# Mutating a nanobody against a Pseudonocardia PASTA domain

A histidine, the only one in the target sequence, sits on a strand of this PASTA domain-containing protein from an unclassified Pseudonocardia. Its ring offers a binder both a flat packing surface and nitrogens for hydrogen bonding.

Target sequence: MAEPTPIAAAPVATSWTMPNLVGTGLQDAQDAIQTLTSYGIAITKSHDATGAGRRQILDRDWKVCDQNVSPGATITSGTLIDFGAAKLSESC

Starting nanobody: QVQLQESGGGLVQAGGSLRLSCAASGNIYRIKRMGWYRQAPGKEREFVASILSDGSTYYADSVKGRFTISRDNAKNTVYLQMNSLKPEDTAVYYCAVRALLRGAPYYYNDYWGQGTQVTVSS

This is the structural model for those sequences.
Amino acid sequence: MAEPTPIAAAPVATSWTMPNLVGTGLQDAQDAIQTLTSYGIAITKSHDATGAGRRQILDRDWKVCDQNVSPGATITSGTLIDFGAAKLSESC
Amino acid sequence: QVQLQESGGGLVQAGGSLRLSCAASGNIYRIKRMGWYRQAPGKEREFVASILSDGSTYYADSVKGRFTISRDNAKNTVYLQMNSLKPEDTAVYYCAVRALLRGAPYYYNDYWGQGTQVTVSS
């Protein structure tokens, strides 16, 4: 009597744990989310943490001051991630 | 859970001065930023000035040299000293605070005041 033992495919992750990215470069933070999620979250958003409304045209000129999703929270492909950013020379 | 009390608005002649205040209260663990925005009739709300937790200040070009933002960390209060006022400064001025609440996740939110009217007559 053969008992079929199916070899289950490894589950493809559909949710992940939000890292703490405060203090990292803005480009590095987006890259970290893309790597963590295997591009399940391909795009993150940003805004000017100072409130002045400056655009983050070149992500490498900016660093993360805050994130809308707390570290440790569950994120999925539908989660909007939005970083508050400041220039590298500025404080948060 | 954050309450903002604005004061100091009013009517002033061109060239005059006003000082706005905004006190933040509630279950606040940490304030990241306090600032002022304004909205004239028929216009979009615009940035005026902000002060970050390290004391760094930022100003809109239209107010640099005339307006000064400051804060009293012990009172969670932000001030806007407005000098050399012009009729184009006429607007409702809103206090805004980005803060983390006690017991909340690592997650800043923005809170807004109800606004105070500033009217500068020519």

All structures and binding outcomes here come from computational prediction rather than measurement. Each variant is compared with the baseline, the best design so far. Mutations are always in the binder, and numbering runs sequentially along each chain, without an antibody scheme.

## Ser50Ala + Tyr58Val

These two CDR2 mutations give a predicted loss, so the starting design remains the baseline. Both remove a hydroxyl, but neither design can be placed reliably on the target, leaving no contacts to explain the result.

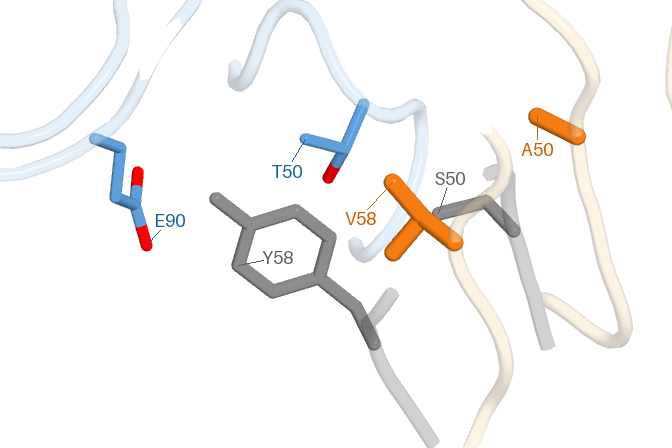
Ser50Ala and Tyr58Val near target Thr50 and Glu90, with old side chains gray, new ones orange and target residues blue. Each close-up shows one of several predicted models, with close polar atoms joined by dashes; some don't hold up in repeat predictions, and the text doesn't count them.

## Lys32Phe + Ser56Ile

This variant is a better predicted binder and becomes the baseline. A defined complex emerges: Phe32 in CDR1 rests against target Asp66, and Ile56 in CDR2 against target Ser91 and Cys92. The added nonpolar surface plausibly helps seat the nanobody, though neither mutation can be credited alone.

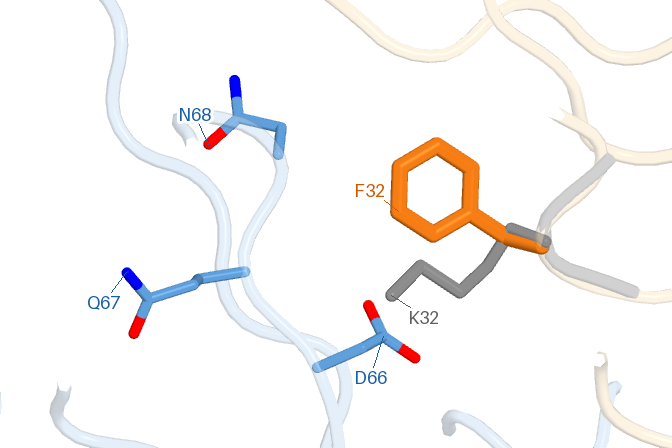
Lys32Phe beside target Asp66, Gln67 and Asn68, with the old binder overlaid on the new pose.

## Tyr58Phe + Tyr107Leu

Replacing both tyrosines is predicted to destabilize the complex, and the baseline stands. Tyr58 had hydrogen-bonded to the target backbone at Ser91, and CDR3's Tyr107 at Leu80. The binder shifts, with Phe58 against target Thr50, Ala52, Arg54 and Glu90, and Leu107 against Ser70. Framework Tyr37 also loses its bond to target Gly51, so the new packing may not repay the lost hydrogen bonds.

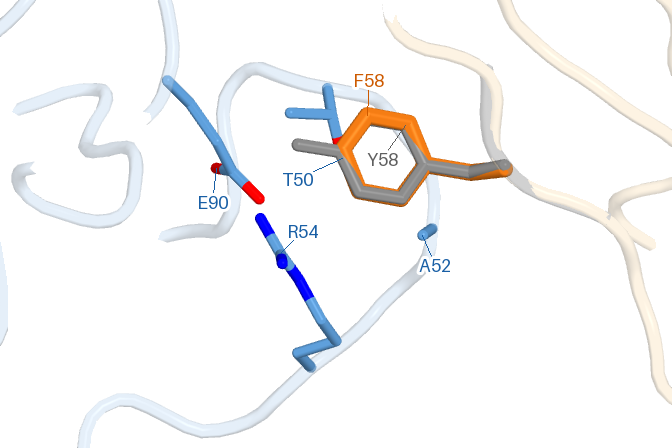
Tyr58Phe among target Thr50, Ala52, Arg54 and Glu90, with the old binder overlaid on the new pose.

## Asp54Gly + Arg98Lys + Tyr107Asp

The trio brings a predicted gain and is carried forward. In CDR3, Lys98 still leans on target His47, without arginine's hydrogen bond. Gly54 gives up a marginal CDR2 contact with target Cys92, and Asp107 loses tyrosine's hold on target Leu80. These lost contacts do not explain the gain.

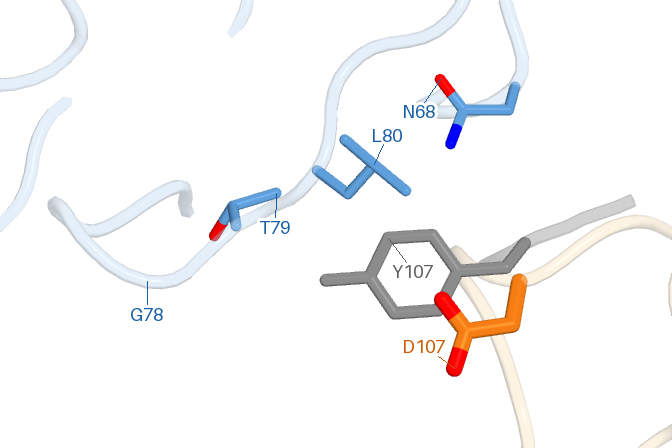
Tyr107Asp near target Asn68, Thr79 and Leu80.

## Leu52Asn + Tyr106Pro

Together these are predicted to stabilize the complex, and both are kept. In CDR2, Asn52 only grazes target Cys92, where leucine packed. In CDR3, Pro106 lacks tyrosine's bonds to target Asn68 and Thr74 and its packing against Val69 and Thr79. Binder Tyr108 also loses its bond to target Asp66. Proline might stiffen the loop helpfully, but the contacts offer no explanation.

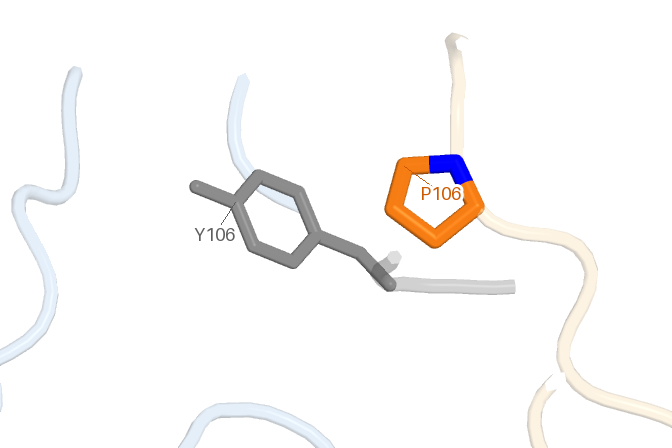
Tyr106Pro, with the old binder overlaid on the new pose.

## Tyr58Arg + Lys98Gln

A large predicted loss rules out this pair. In the baseline, Tyr58 lies against target Thr50 and bonds to the Ser91 backbone, while Lys98 meets target His47. The variant has no reliable placement, and either mutation could be responsible.

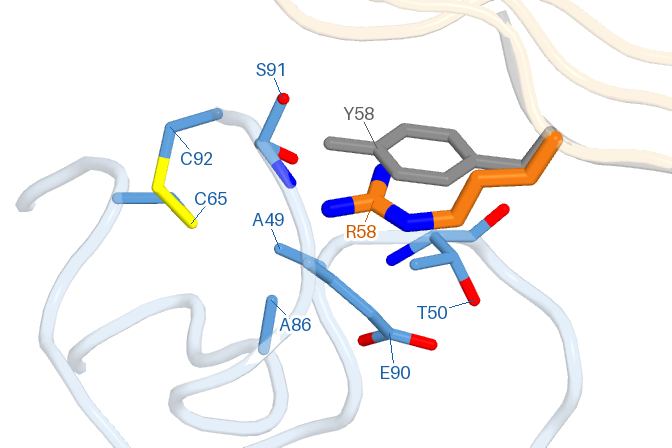
Tyr58Arg overlaid on the baseline pose, near target Thr50, Glu90, Ser91 and Cys92.

## Ser50Asp + Tyr58His

This variant is a far poorer predicted binder and is discarded. Binder Ser50 had hydrogen-bonded to the backbone of target Thr50, the residue Tyr58 packs against, and now no dependable complex emerges. Aspartate may bring unwelcome charge close to that backbone, while histidine lacks tyrosine's reach.

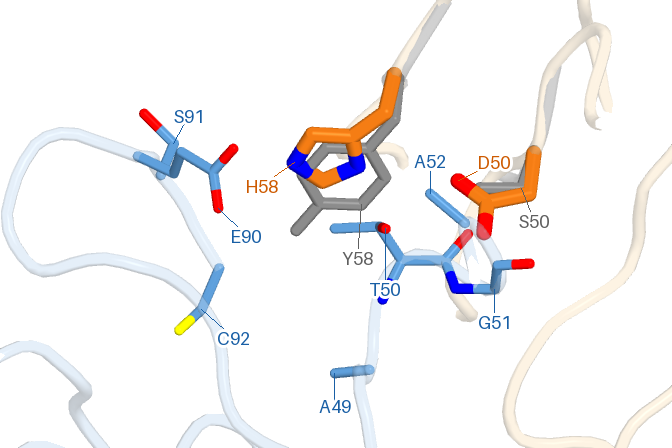
Ser50Asp and Tyr58His overlaid on the baseline pose, near target Thr50, Gly51 and Ser91.

## Arg30Gly + Arg33Leu + Ile56Arg

These mutations are predicted to destabilize the complex severely, and none is kept. In CDR1, Arg30 only brushed target Gln67, whereas Arg33 bonded to the target's Ala49 backbone and lay along Thr50 and Gly51. Ile56 covered target Ser91 and Cys92. With the variant's position uncertain, the three effects cannot be separated.

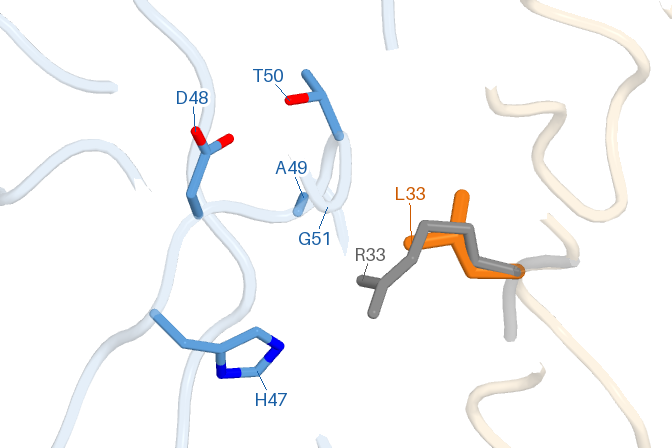
Arg33Leu overlaid on the baseline pose, beside target His47 through Gly51.

## Tyr58Thr + Tyr108Arg

The result is a large predicted loss, leaving the baseline unchanged. Tyr108 in CDR3 had bonded to target His47 and nestled against His47, Asn68 and Asp82, while Tyr58 bridged target Thr50 and Ser91. Removing aromatic rings from both patches may be why no clear binding arrangement survives.

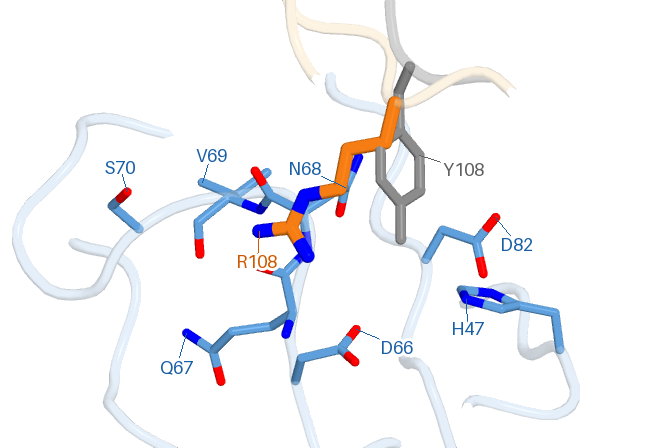
Tyr108Arg overlaid on the baseline pose, among target His47, Asp66, Asn68 and Asp82.

## Arg33Leu + Ile56Val

This pair yields a predicted gain and sets the new baseline. Leu33 keeps contact with target Thr50 but drops the Ala49 bond, and the smaller Val56 still covers target Ser91 and Cys92. Farther away, Pro106 gains a backbone bond to target Asn68, and Tyr108 trades its bond to target His47 for bonds to Asp66 and the Asn68 backbone.

Leucine is therefore tolerated at 33, which suggests that the earlier collapse involved Arg30Gly or Ile56Arg.

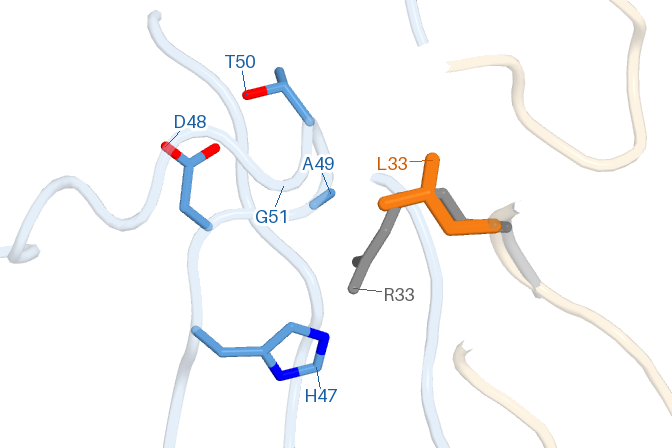
Arg33Leu beside target Ala49, Thr50 and Gly51.

## Leu33Arg + Leu100His

The variant is a poorer predicted binder and is set aside. Arg33 recovers its bond to target Ala49, while His100 in CDR3 loses leucine's faint contact with target Asn68. Binder Pro106 and Tyr108 even add contacts, so a busier interface is no guarantee of improvement.

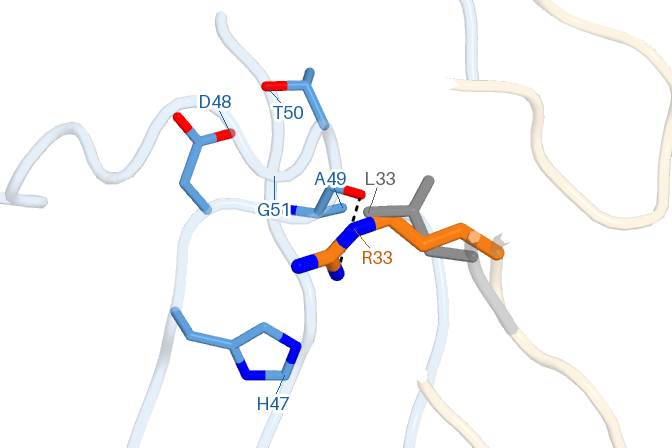
Leu33Arg beside target Ala49, Thr50 and Gly51.

## Val56Arg + Pro106Tyr

Here the predicted loss is large, and the baseline holds. Arg56 still meets target Ser91 and Cys92. Tyr106 keeps the backbone bond to target Asn68 and adds packing against Val69 and Ala73. The contacts leave the loss unexplained, but both variants carrying Arg56 fare very badly, suggesting that a long, charged side chain is unsuitable there.

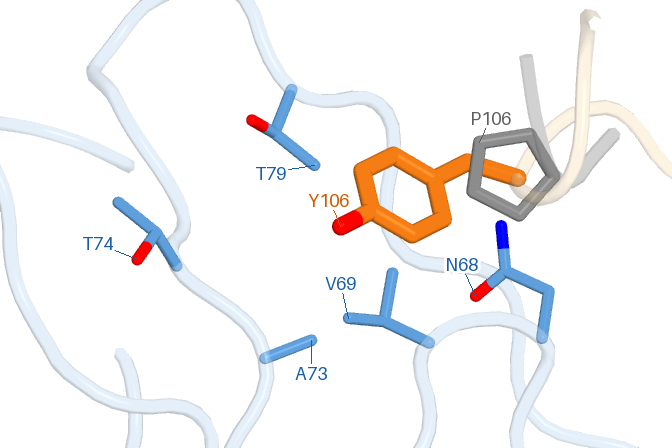
Pro106Tyr near target Asn68, Val69 and Ala73.

## Phe32Tyr + Leu33Arg + Pro106Glu

This combination is predicted to destabilize the complex and is dropped. Tyr32 rests on target Asp66 as phenylalanine did, and Arg33 again bonds to target Ala49. Glu106 loses the backbone bond to target Asn68 and only skims the surface, so a looser CDR3 may contribute.

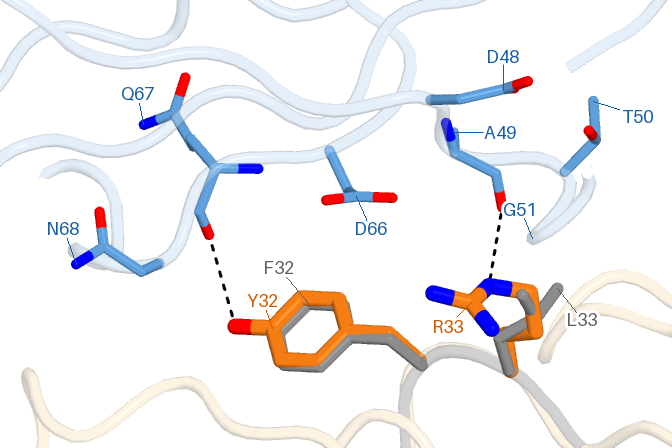
Phe32Tyr and Leu33Arg near target Ala49, Thr50 and Asp66.

## Phe32Tyr + Leu100Tyr + Asp107Thr

A predicted loss follows, so none of these is retained. Tyr32 adds packing and a hydrogen bond at target His47, Tyr100 bonds to target Asp66, and Thr107 loses aspartate's light contacts with target Asn68 and Leu80. The new bonds may not offset the cost of stripping water from polar groups.

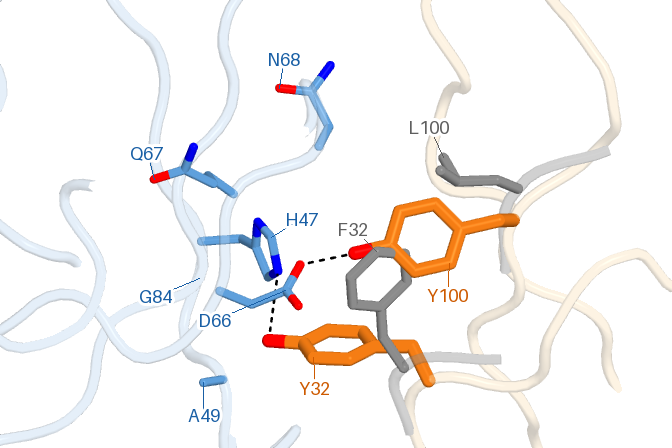
Phe32Tyr and Leu100Tyr among target His47, Ala49, Asp66 and Asn68.

## Tyr58Trp + Tyr108Trp

Enlarging both rings makes a much poorer predicted binder, and the tyrosines stay. Trp58 contacts target Thr50 and Cys92 but lacks the Ser91 bond. Trp108 spreads onto target Gln67, Phe83 and Gly84 while losing the bonds to Asp66 and Asn68. Extra surface seems a poor substitute for tyrosine's hydrogen bonding.

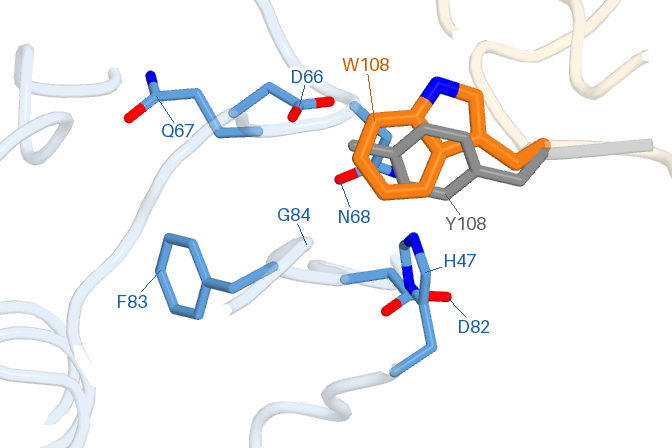
Tyr108Trp among target His47, Asp66, Asn68, Asp82 and Phe83.

## Tyr58Met + Asp107Glu

These mutations produce a predicted loss and are not adopted. Glu107 packs against target Leu80, which aspartate only brushed. Met58 preserves contact with target Thr50 but loses the Ser91 backbone bond, consistent with a role for tyrosine's hydroxyl.

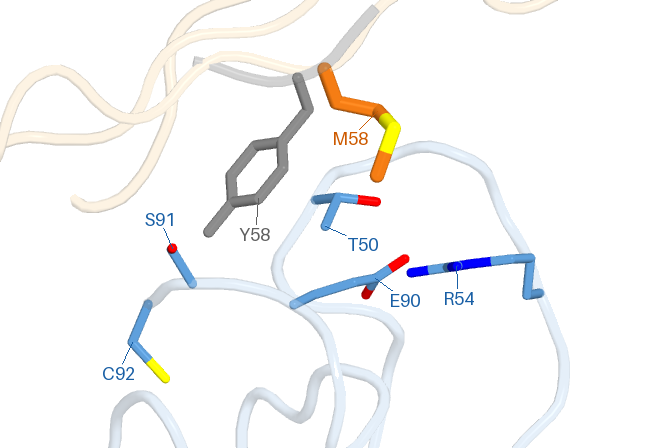
Tyr58Met near target Thr50, Ser91 and Cys92.

## Ser50Glu + Leu100Val

The pair is predicted to destabilize the complex greatly and is rejected. No trustworthy placement remains. Leu100 had only grazed target Asn68, whereas Ser50 bonded to the target's Thr50 backbone, making the longer, charged glutamate the likelier cause.

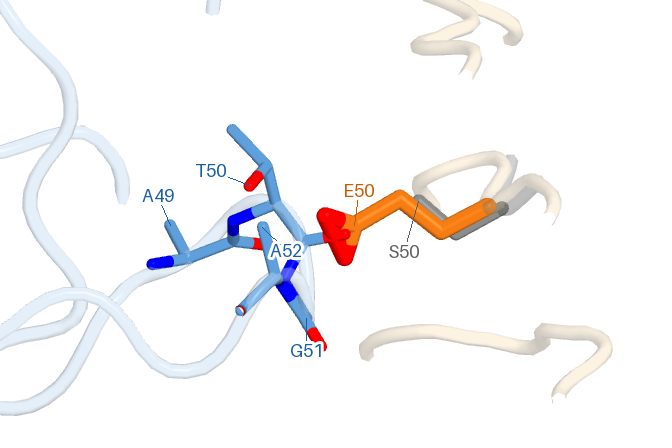
Ser50Glu overlaid on the baseline pose, beside target Ala49 through Ala52.

## Ser50Leu + Pro106Ser

This variant suffers a large predicted loss, and the baseline stays. Ser50 and Pro106 had bonded to target Thr50 and Asn68 respectively, but the nanobody now finds no settled position. Leucine lacks a hydroxyl and may crowd the target loop, while losing proline may loosen CDR3.

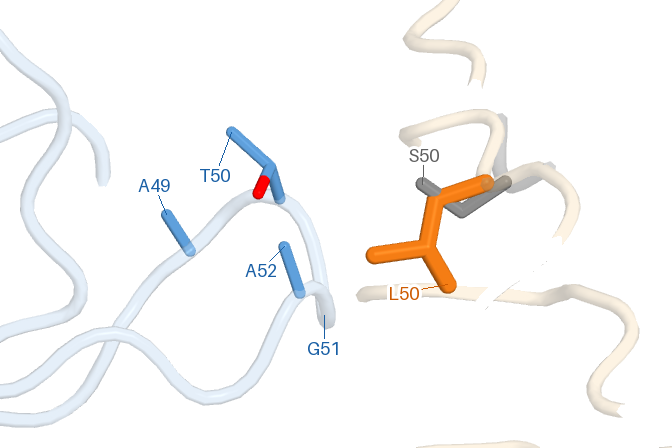
Ser50Leu overlaid on the baseline pose, beside target Ala49 through Ala52.

## The final design

The best design is the one produced by Arg33Leu + Ile56Val, a far better predicted binder than the start, with a confidently modelled interface. Overall it carries Lys32Phe + Arg33Leu + Leu52Asn + Asp54Gly + Ser56Val + Arg98Lys + Tyr106Pro + Tyr107Asp.

Final sequence: QVQLQESGGGLVQAGGSLRLSCAASGNIYRIFLMGWYRQAPGKEREFVASINSGGVTYYADSVKGRFTISRDNAKNTVYLQMNSLKPEDTAVYYCAVKALLRGAPPDYNDYWGQGTQVTVSS

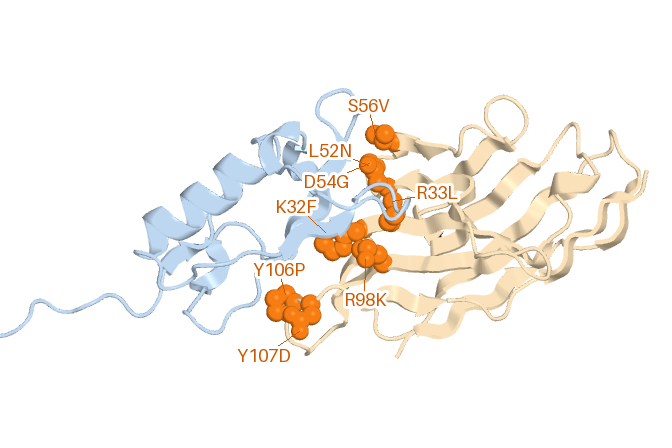
The final complex, with the target pale blue, the binder pale orange and side chains that differ from the start as orange spheres.

## What this target wants from a binder

The predictions favor hydrogen bonds to the target's loop backbone: from binder Ser50 to Thr50, Tyr37 to Gly51 and Tyr58 to Ser91. Nonpolar binder side chains pack around them, with Leu33 on target Thr50, framework Phe47 on Gly51 and Ala52, and Val56 on Ser91 and Cys92.

Around the target's histidine, they favor a tyrosine at binder position 108, packing against His47, Asn68 and Asp82 while bonding to Asp66 and the Asn68 backbone. Binder Lys98 leans on His47, Phe32 covers Asp66, and the Pro106 backbone bonds to Asn68.

Because mutations always came in groups, single-position preferences are inferences. With that caution, the predictions favor keeping a small hydroxyl side chain at binder position 50 and tyrosines at 58 and 108. They argue against bulk or negative charge at 50, arginine at 56, tyrosine at 32, and larger side chains that merely add contacts.